Interviewer: A phenylalanine sits beside a histidine at the end of a helix in our target, a peptidase C39-like domain-containing protein from Mycobacteriaceae. The binder is a nanobody, and both chains are numbered sequentially.

Target: MYGNPDDASRYWVEQSYSDCGLMAVATVVGMVTGDAPTEQDMIELAGNIPSQERPGPIYLPPQPGDDTTDNATAPEDQLRLLKHFGIGATVTNDDIAAAGGIPTGLDALQQYLGTDRKAIVAVNAETIWDQDGDHTEEDHAVVVAAIDSDQQVAYLSDSGTETGAGEQVPLDTFEAGWRASGHALLVTDEPA

Starting nanobody: QVQLVESGGGLVQAEGSLRLSCLVSGDIPRYGAMGWYRQAPGKQREFVARIFYTGKTDYADSVRGRFTISKDNSKKTLYLQMGSLQPEDTAVYYCRLISEDDYWGQGTQVTVSS

Predicted complex (target, then binder):
Amino acid sequence: MYGNPDDASRYWVEQSYSDCGLMAVATVVGMVTGDAPTEQDMIELAGNIPSQERPGPIYLPPQPGDDTTDNATAPEDQLRLLKHFGIGATVTNDDIAAAGGIPTGLDALQQYLGTDRKAIVAVNAETIWDQDGDHTEEDHAVVVAAIDSDQQVAYLSDSGTETGAGEQVPLDTFEAGWRASGHALLVTDEPA
Amino acid sequence: QVQLVESGGGLVQAEGSLRLSCLVSGDIPRYGAMGWYRQAPGKQREFVARIFYTGKTDYADSVRGRFTISKDNSKKTLYLQMGSLQPEDTAVYYCRLISEDDYWGQGTQVTVSS
Repeated sequence: MYGNPDDASRYWVEQSYSDCGLMAVATVVGMVTGDAPTEQDMIELAGNIPSQERPGPIYLPPQPGDDTTDNATAPEDQLRLLKHFGIGATVTNDDIAAAGGIPTGLDALQQYLGTDRKAIVAVNAETIWDQDGDHTEEDHAVVVAAIDSDQQVAYLSDSGTETGAGEQVPLDTFEAGWRASGHALLVTDEPA
Repeated sequence: QVQLVESGGGLVQAEGSLRLSCLVSGDIPRYGAMGWYRQAPGKQREFVARIFYTGKTDYADSVRGRFTISKDNSKKTLYLQMGSLQPEDTAVYYCRLISEDDYWGQGTQVTVSS
């Protein structure tokens, strides 16, 4: 067992908006500090910080009657949100690791979890939820609380589904979903 | 803008105790962590202890059980109670506040004699 599977549900909140990145940050804050900020706390904070990845703030909820707003939160903005809570983190993916950044992939993730570092990954939701689709887009962020290498299961805190508290995903299914992002990973710099 | 001022350092004999204080002035962020770091001569600055806005504490293994971090929000003061001091605890101790920005104090010298 790498990580703590009980943490997969302890700080879970179901998202009310398209704010899975904010909910993943809130869960990590809970895991590190012992108390997670609310969805409303995260929306307020993110709405007052300029994004480094796009014009405007890190997050704004959709306005009533506007279904065209895309307010996805990039890993670099998730990192900045964590810093407001006193939590340092590093972003990596296959391209960053190949260019000399910190490693990613299952072996690296297991090692990070094994040292009590917390992880947010970008995945294809259709793959993780075993739903129809083309399974190609990285459209969801989840927290990986633990990996059981004997049982071949990942334990997730997944704000995007009603059963996302302690969601257990076969490791090969998790890897397939994670591959869609090029193994995009945000990991805390220090043990919790 | 935040300013941090450490005090309480000095010379103490091994097995002795000291209490460091860090007075915080300015607009303190709602979220974040405060902590103590130290730097011995010729060494890298290292983590000692931190307290998050939630009150959760975290310690370096080398000081766990001997040092206690705490804060008094009404006095805007961070504390480090250091017990069972050893010569290897000799360093300049720095107060730090991490939030939107990263703030450091000027440091206070702690010297532990045998």

How do they meet?

Designer: Every structure and outcome here is computed, with no affinity measured. The binder's CDR1 reaches target Asp41, His84 and Phe85. CDR2 covers Val32, Thr33 and Asp35 and reaches Glu190, while CDR3 lies against His84 and Gly86.

Interviewer: How does G32I, in CDR1, look for predicted binding?

Designer: Poor; predicted binding deteriorates. Binder Gly32 makes a backbone hydrogen bond with target His84, whereas isoleucine only grazes it. Binder Ser99 and Glu100 also lose His84, although Tyr31 gains target Asp41. The branched side chain may be too bulky here.

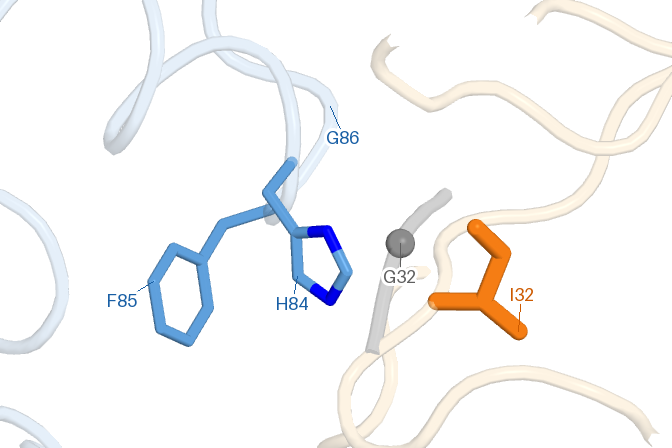
G32I near target His84, Phe85 and Gly86, with the old side chain gray, the new one orange and target residues blue. The close-ups each come from a single predicted structure, whose polar contacts are dashed; only those that persist from model to model count as bonds in the text.

Interviewer: Relative to the incumbent, our best design so far, would R50D be expected to raise or lower binding?

Designer: Lower it sharply, most likely. Arg50 in CDR2 forms a salt bridge with target Glu190, and with aspartate no reliable pose emerges. A short acid cannot make that bridge and may repel the glutamate.

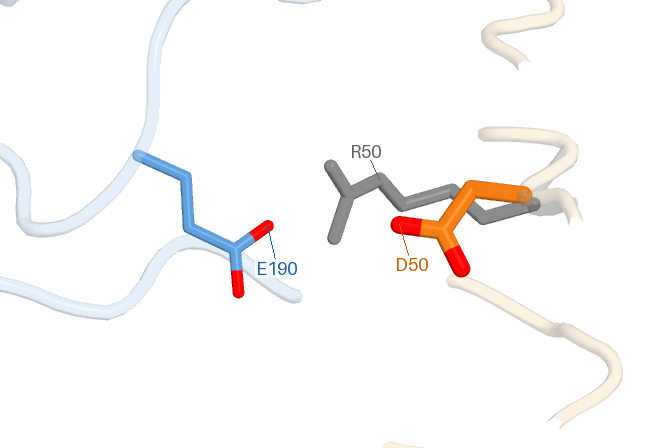
R50D overlaid on the incumbent's pose, with target Glu190.

Interviewer: Would you keep the T54Y variant or drop it?

Designer: Drop it; predicted binding suffers badly. Thr54 in CDR2 hydrogen-bonds to the backbone of target Thr33 and rests against Thr33 and Asp35. The tyrosine variant cannot be placed with confidence, perhaps because a large ring crowds this close fit.

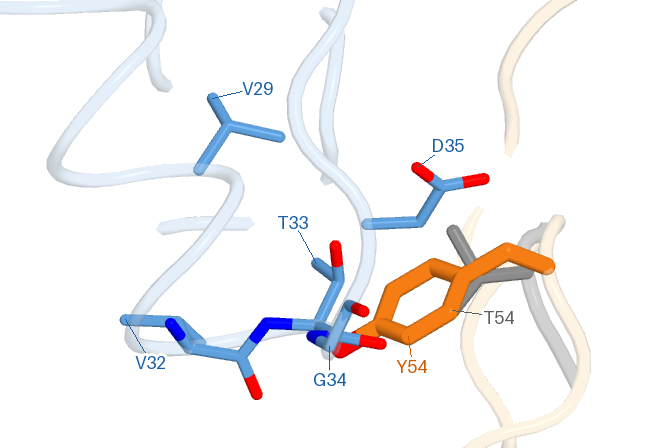
T54Y overlaid on the incumbent's pose, with target Val32, Thr33 and Asp35.

Interviewer: How does A33V look?

Designer: Unremarkable, with predicted binding about unchanged. Ala33 in CDR1 skims target Phe85 and Gly86, and valine packs against Gly86. Binder Glu100 gains a salt bridge to target Arg80, but Gly32 loses its bond to His84, among other shifts. These may cancel, and the starting design remains the incumbent.

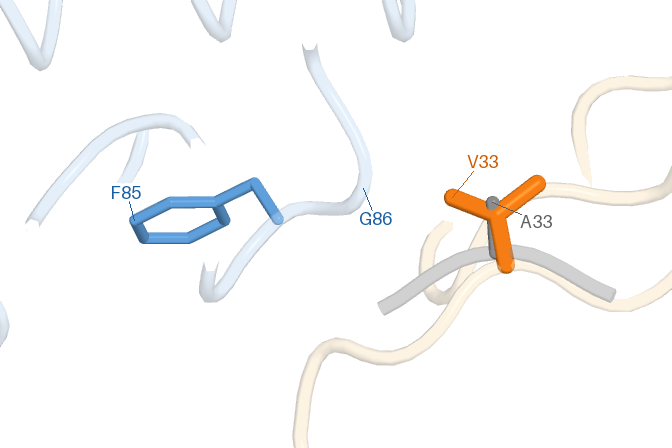
A33V beside target Phe85 and Gly86.

Interviewer: Would K56S be expected to raise or lower binding?

Designer: Lower it, and by a lot, in the prediction. Lys56 in CDR2 lies across target Val32 and Thr33 and hydrogen-bonds to the Val32 backbone. Serine leaves the pose uncertain, presumably because it is too short for either job.

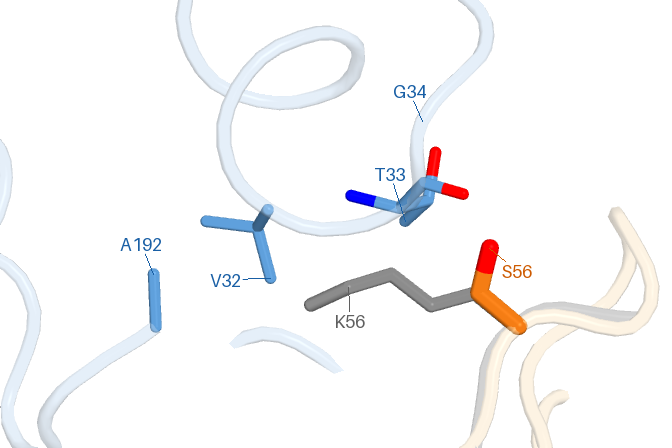
K56S overlaid on the incumbent's pose, with target Val32, Thr33 and Ala192.

Interviewer: Keep or drop S99T, in CDR3?

Designer: Keep it; predicted binding improves, making it the incumbent. Binder Ser99 hydrogen-bonds to the backbone of target His84, while threonine only brushes Lys83 and His84. Binder Tyr31 gains packing and a hydrogen bond with target Asp41, but Gly32 and Glu100 lose His84 contacts, and Arg96 approaches the like-charged Lys83. Much of this also happens with G32I, so the contacts don't explain the gain.

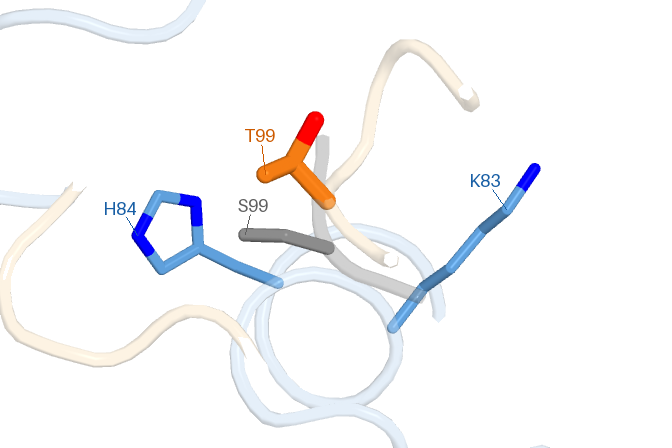
S99T beside target Lys83 and His84.

Interviewer: How does G32S look on that background?

Designer: Promising: computed binding improves, and serine is carried forward. Both glycine and serine now make only glancing contact with target His84. Serine might steady CDR1 without isoleucine's bulk, but that is an inference.

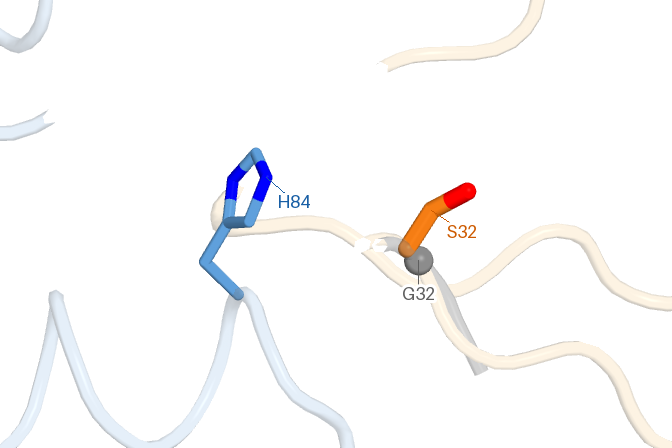
G32S beside target His84.

Interviewer: Is Y31S predicted to raise or lower binding?

Designer: Lower it greatly, the prediction says. Tyr31 in CDR1 hydrogen-bonds to target Asp41 and packs against Asp41 and Phe85. Serine still touches Phe85 and bonds to His84, but loses Asp41. The new bond seems a poor substitute for the ring's broad surface.

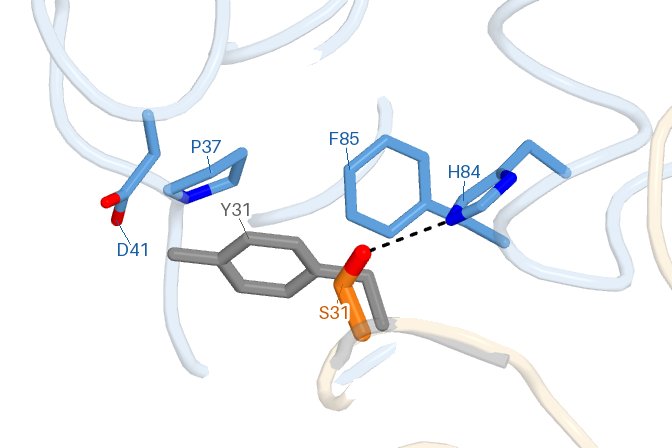
Y31S among target Pro37, Asp41, His84 and Phe85.

Interviewer: Would you keep or drop Y53R?

Designer: Drop it; expected binding falls steeply. Tyr53 in CDR2 nestles against target Val29 and Phe85 and hydrogen-bonds to the Asp35 backbone. Arginine yields no dependable pose, and its charge probably suits those hydrophobic neighbours badly.

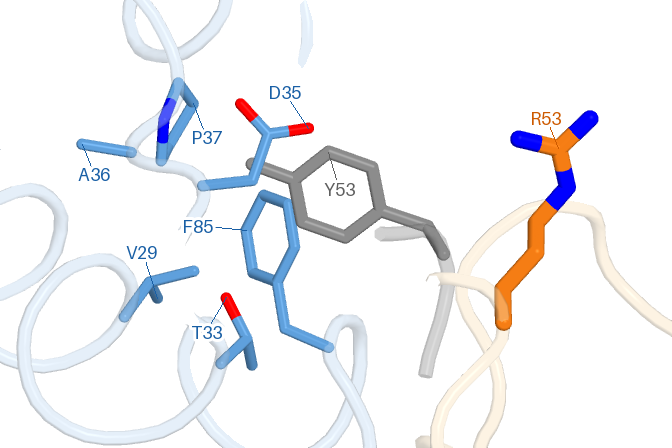
Y53R with target Val29, Asp35, Pro37 and Phe85.

Interviewer: How does A33V look with binder Ser32 and Thr99 in place?

Designer: Very poor; modelled binding deteriorates heavily. Alanine lightly touches target His84, Phe85 and Gly86, and with valine the pose becomes doubtful. The two retained replacements may leave less room, so a replacement tolerated on one background needs retesting on another.

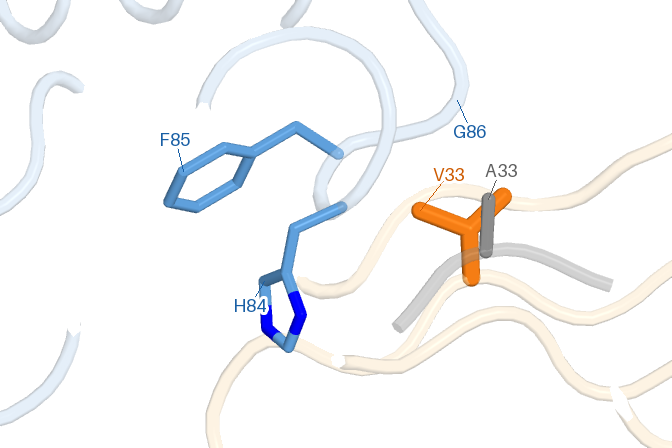
A33V near target His84, Phe85 and Gly86.

Interviewer: Would R50Y be expected to raise or lower binding?

Designer: Lower it substantially, as modelled. In this incumbent, binder Arg50 hydrogen-bonds to the backbone of target Gly86. Tyrosine, like aspartate, gives no trustworthy pose. Charge reversal is therefore unlikely to be the whole story; arginine's reach and hydrogen-bond donors probably matter too.

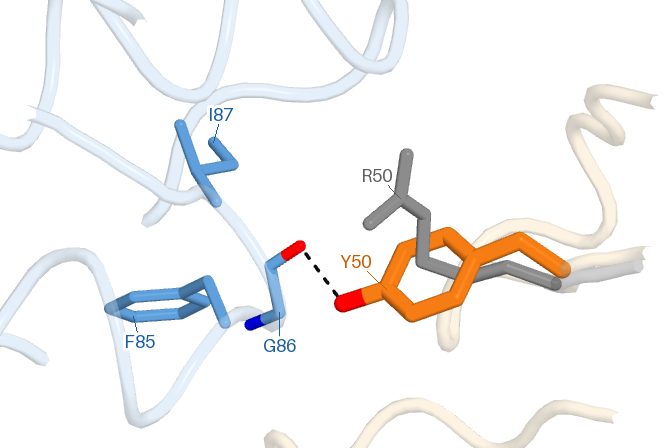
R50Y with target Phe85, Gly86 and Ile87.

Interviewer: Keep or drop I98V, in CDR3?

Designer: Drop it; predicted binding suffers greatly. Valine sits against target Gly86 just as isoleucine does, yet binder Arg50 and Phe52 lose Gly86, and Glu100 loses target Ile49. One extra carbon may help position the surrounding contacts.

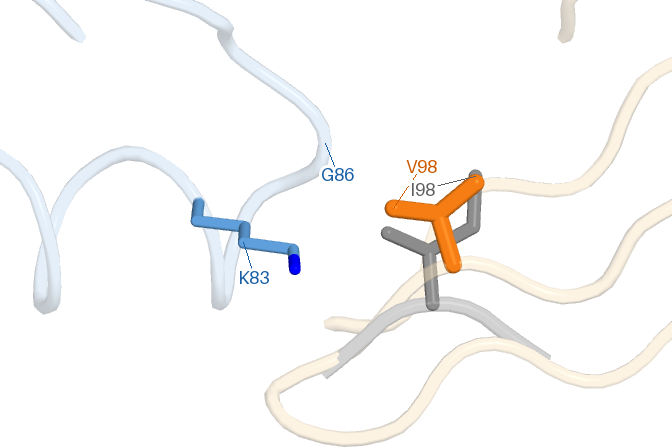
I98V near target Lys83 and Gly86.

Interviewer: How does I98P look?

Designer: Poor; predicted binding deteriorates, though less than with valine. Proline trades isoleucine's packing on target Gly86 for faint contact with Lys83, His84 and Gly86. Binder Phe52 loses Gly86 and Glu100 loses Arg80, while Asp102 gains Lys83. Both replacements cost Phe52 its Gly86 contact, but why proline does less harm is unclear.

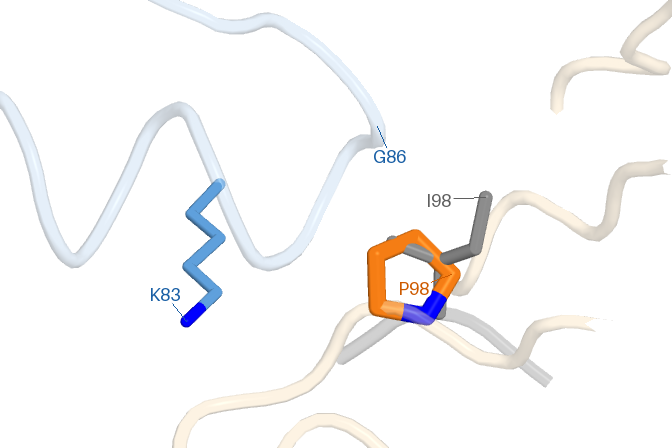
I98P near target Lys83 and Gly86.

Interviewer: Would Y31F be expected to raise or lower binding?

Designer: Raise it strongly, most likely, and this variant becomes the incumbent. Binder Phe31 gives up tyrosine's hydrogen bond to target Asp41, still packs against Asp41 and Phe85, and adds Pro37. Together with the serine result, this suggests the ring is what counts. Without a hydroxyl to shed water from, it may settle more easily against the proline.

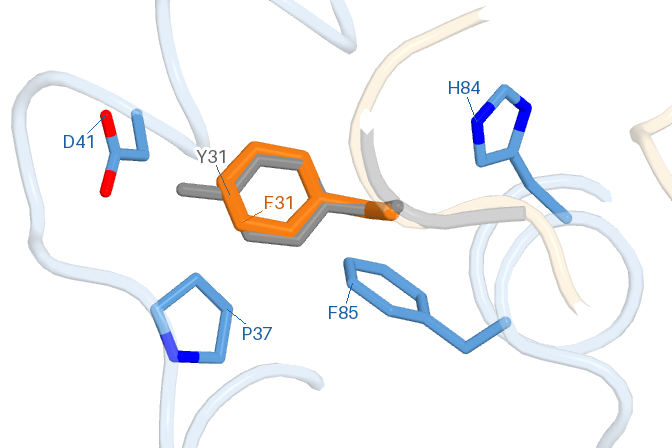
Y31F among target Pro37, Asp41, His84 and Phe85.

Interviewer: With binder Phe31 present, would you keep or drop Y53R?

Designer: Drop it; computed binding falls a long way. Arginine does find a pose, retaining tyrosine's contacts with target Phe85 and the Asp35 backbone. It picks up Pro37, and binder Phe31 gains target Leu45, but Val29 is lost. Both arginine variants point to a preference for an aromatic ring here.

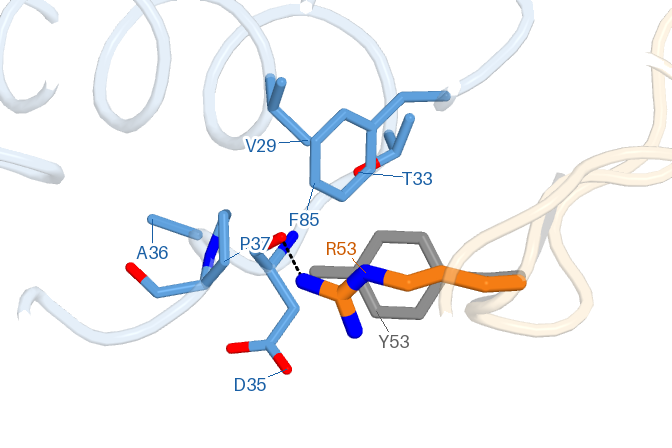
Y53R with target Val29, Asp35, Pro37 and Phe85.

Interviewer: Which design is best overall?

Designer: The one carrying S99T, G32S and Y31F. It has a confidently modelled interface and is predicted to bind far better than the start.

Its sequence: QVQLVESGGGLVQAEGSLRLSCLVSGDIPRFSAMGWYRQAPGKQREFVARIFYTGKTDYADSVRGRFTISKDNSKKTLYLQMGSLQPEDTAVYYCRLITEDDYWGQGTQVTVSS

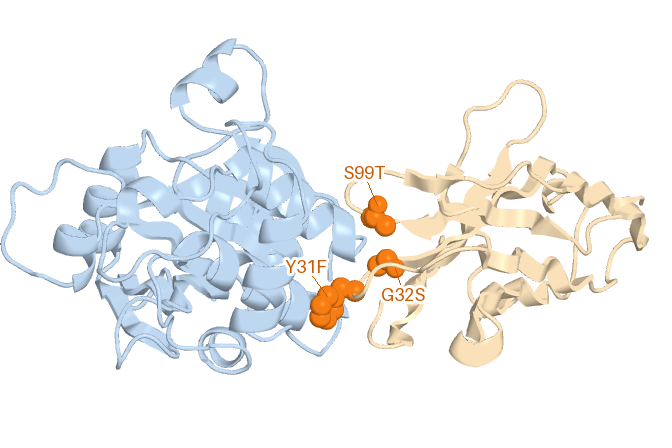
The final complex, with the target pale blue, the binder pale orange and side chains that differ from the start as orange spheres.

Interviewer: What does this target want from a binder?

Designer: The predictions favor two aromatic rings around target Phe85: binder Phe31, extending to Pro37 and Asp41, and Tyr53, extending to Val29. Along target Val32 and Thr33, they favor a compact Thr54 and a long Lys56, both bonding to backbone, with Phe52 packed alongside. Binder Arg50 bridges target Gly86 and Glu190, and Ile98 appears to support the contacts around Gly86.

Near target His84, the preference is for small binder residues: Ser32, Ala33 and Thr99. Binder Arg30 pairs with target Asp41 and Glu44, and Asp102 with Lys83, though no variant tests those pairs. The predictions advise against bulk at binder positions 32, 33 and 54, shorter side chains at 56 and 98, losing either ring, and replacing Arg50 with an acid or an aromatic.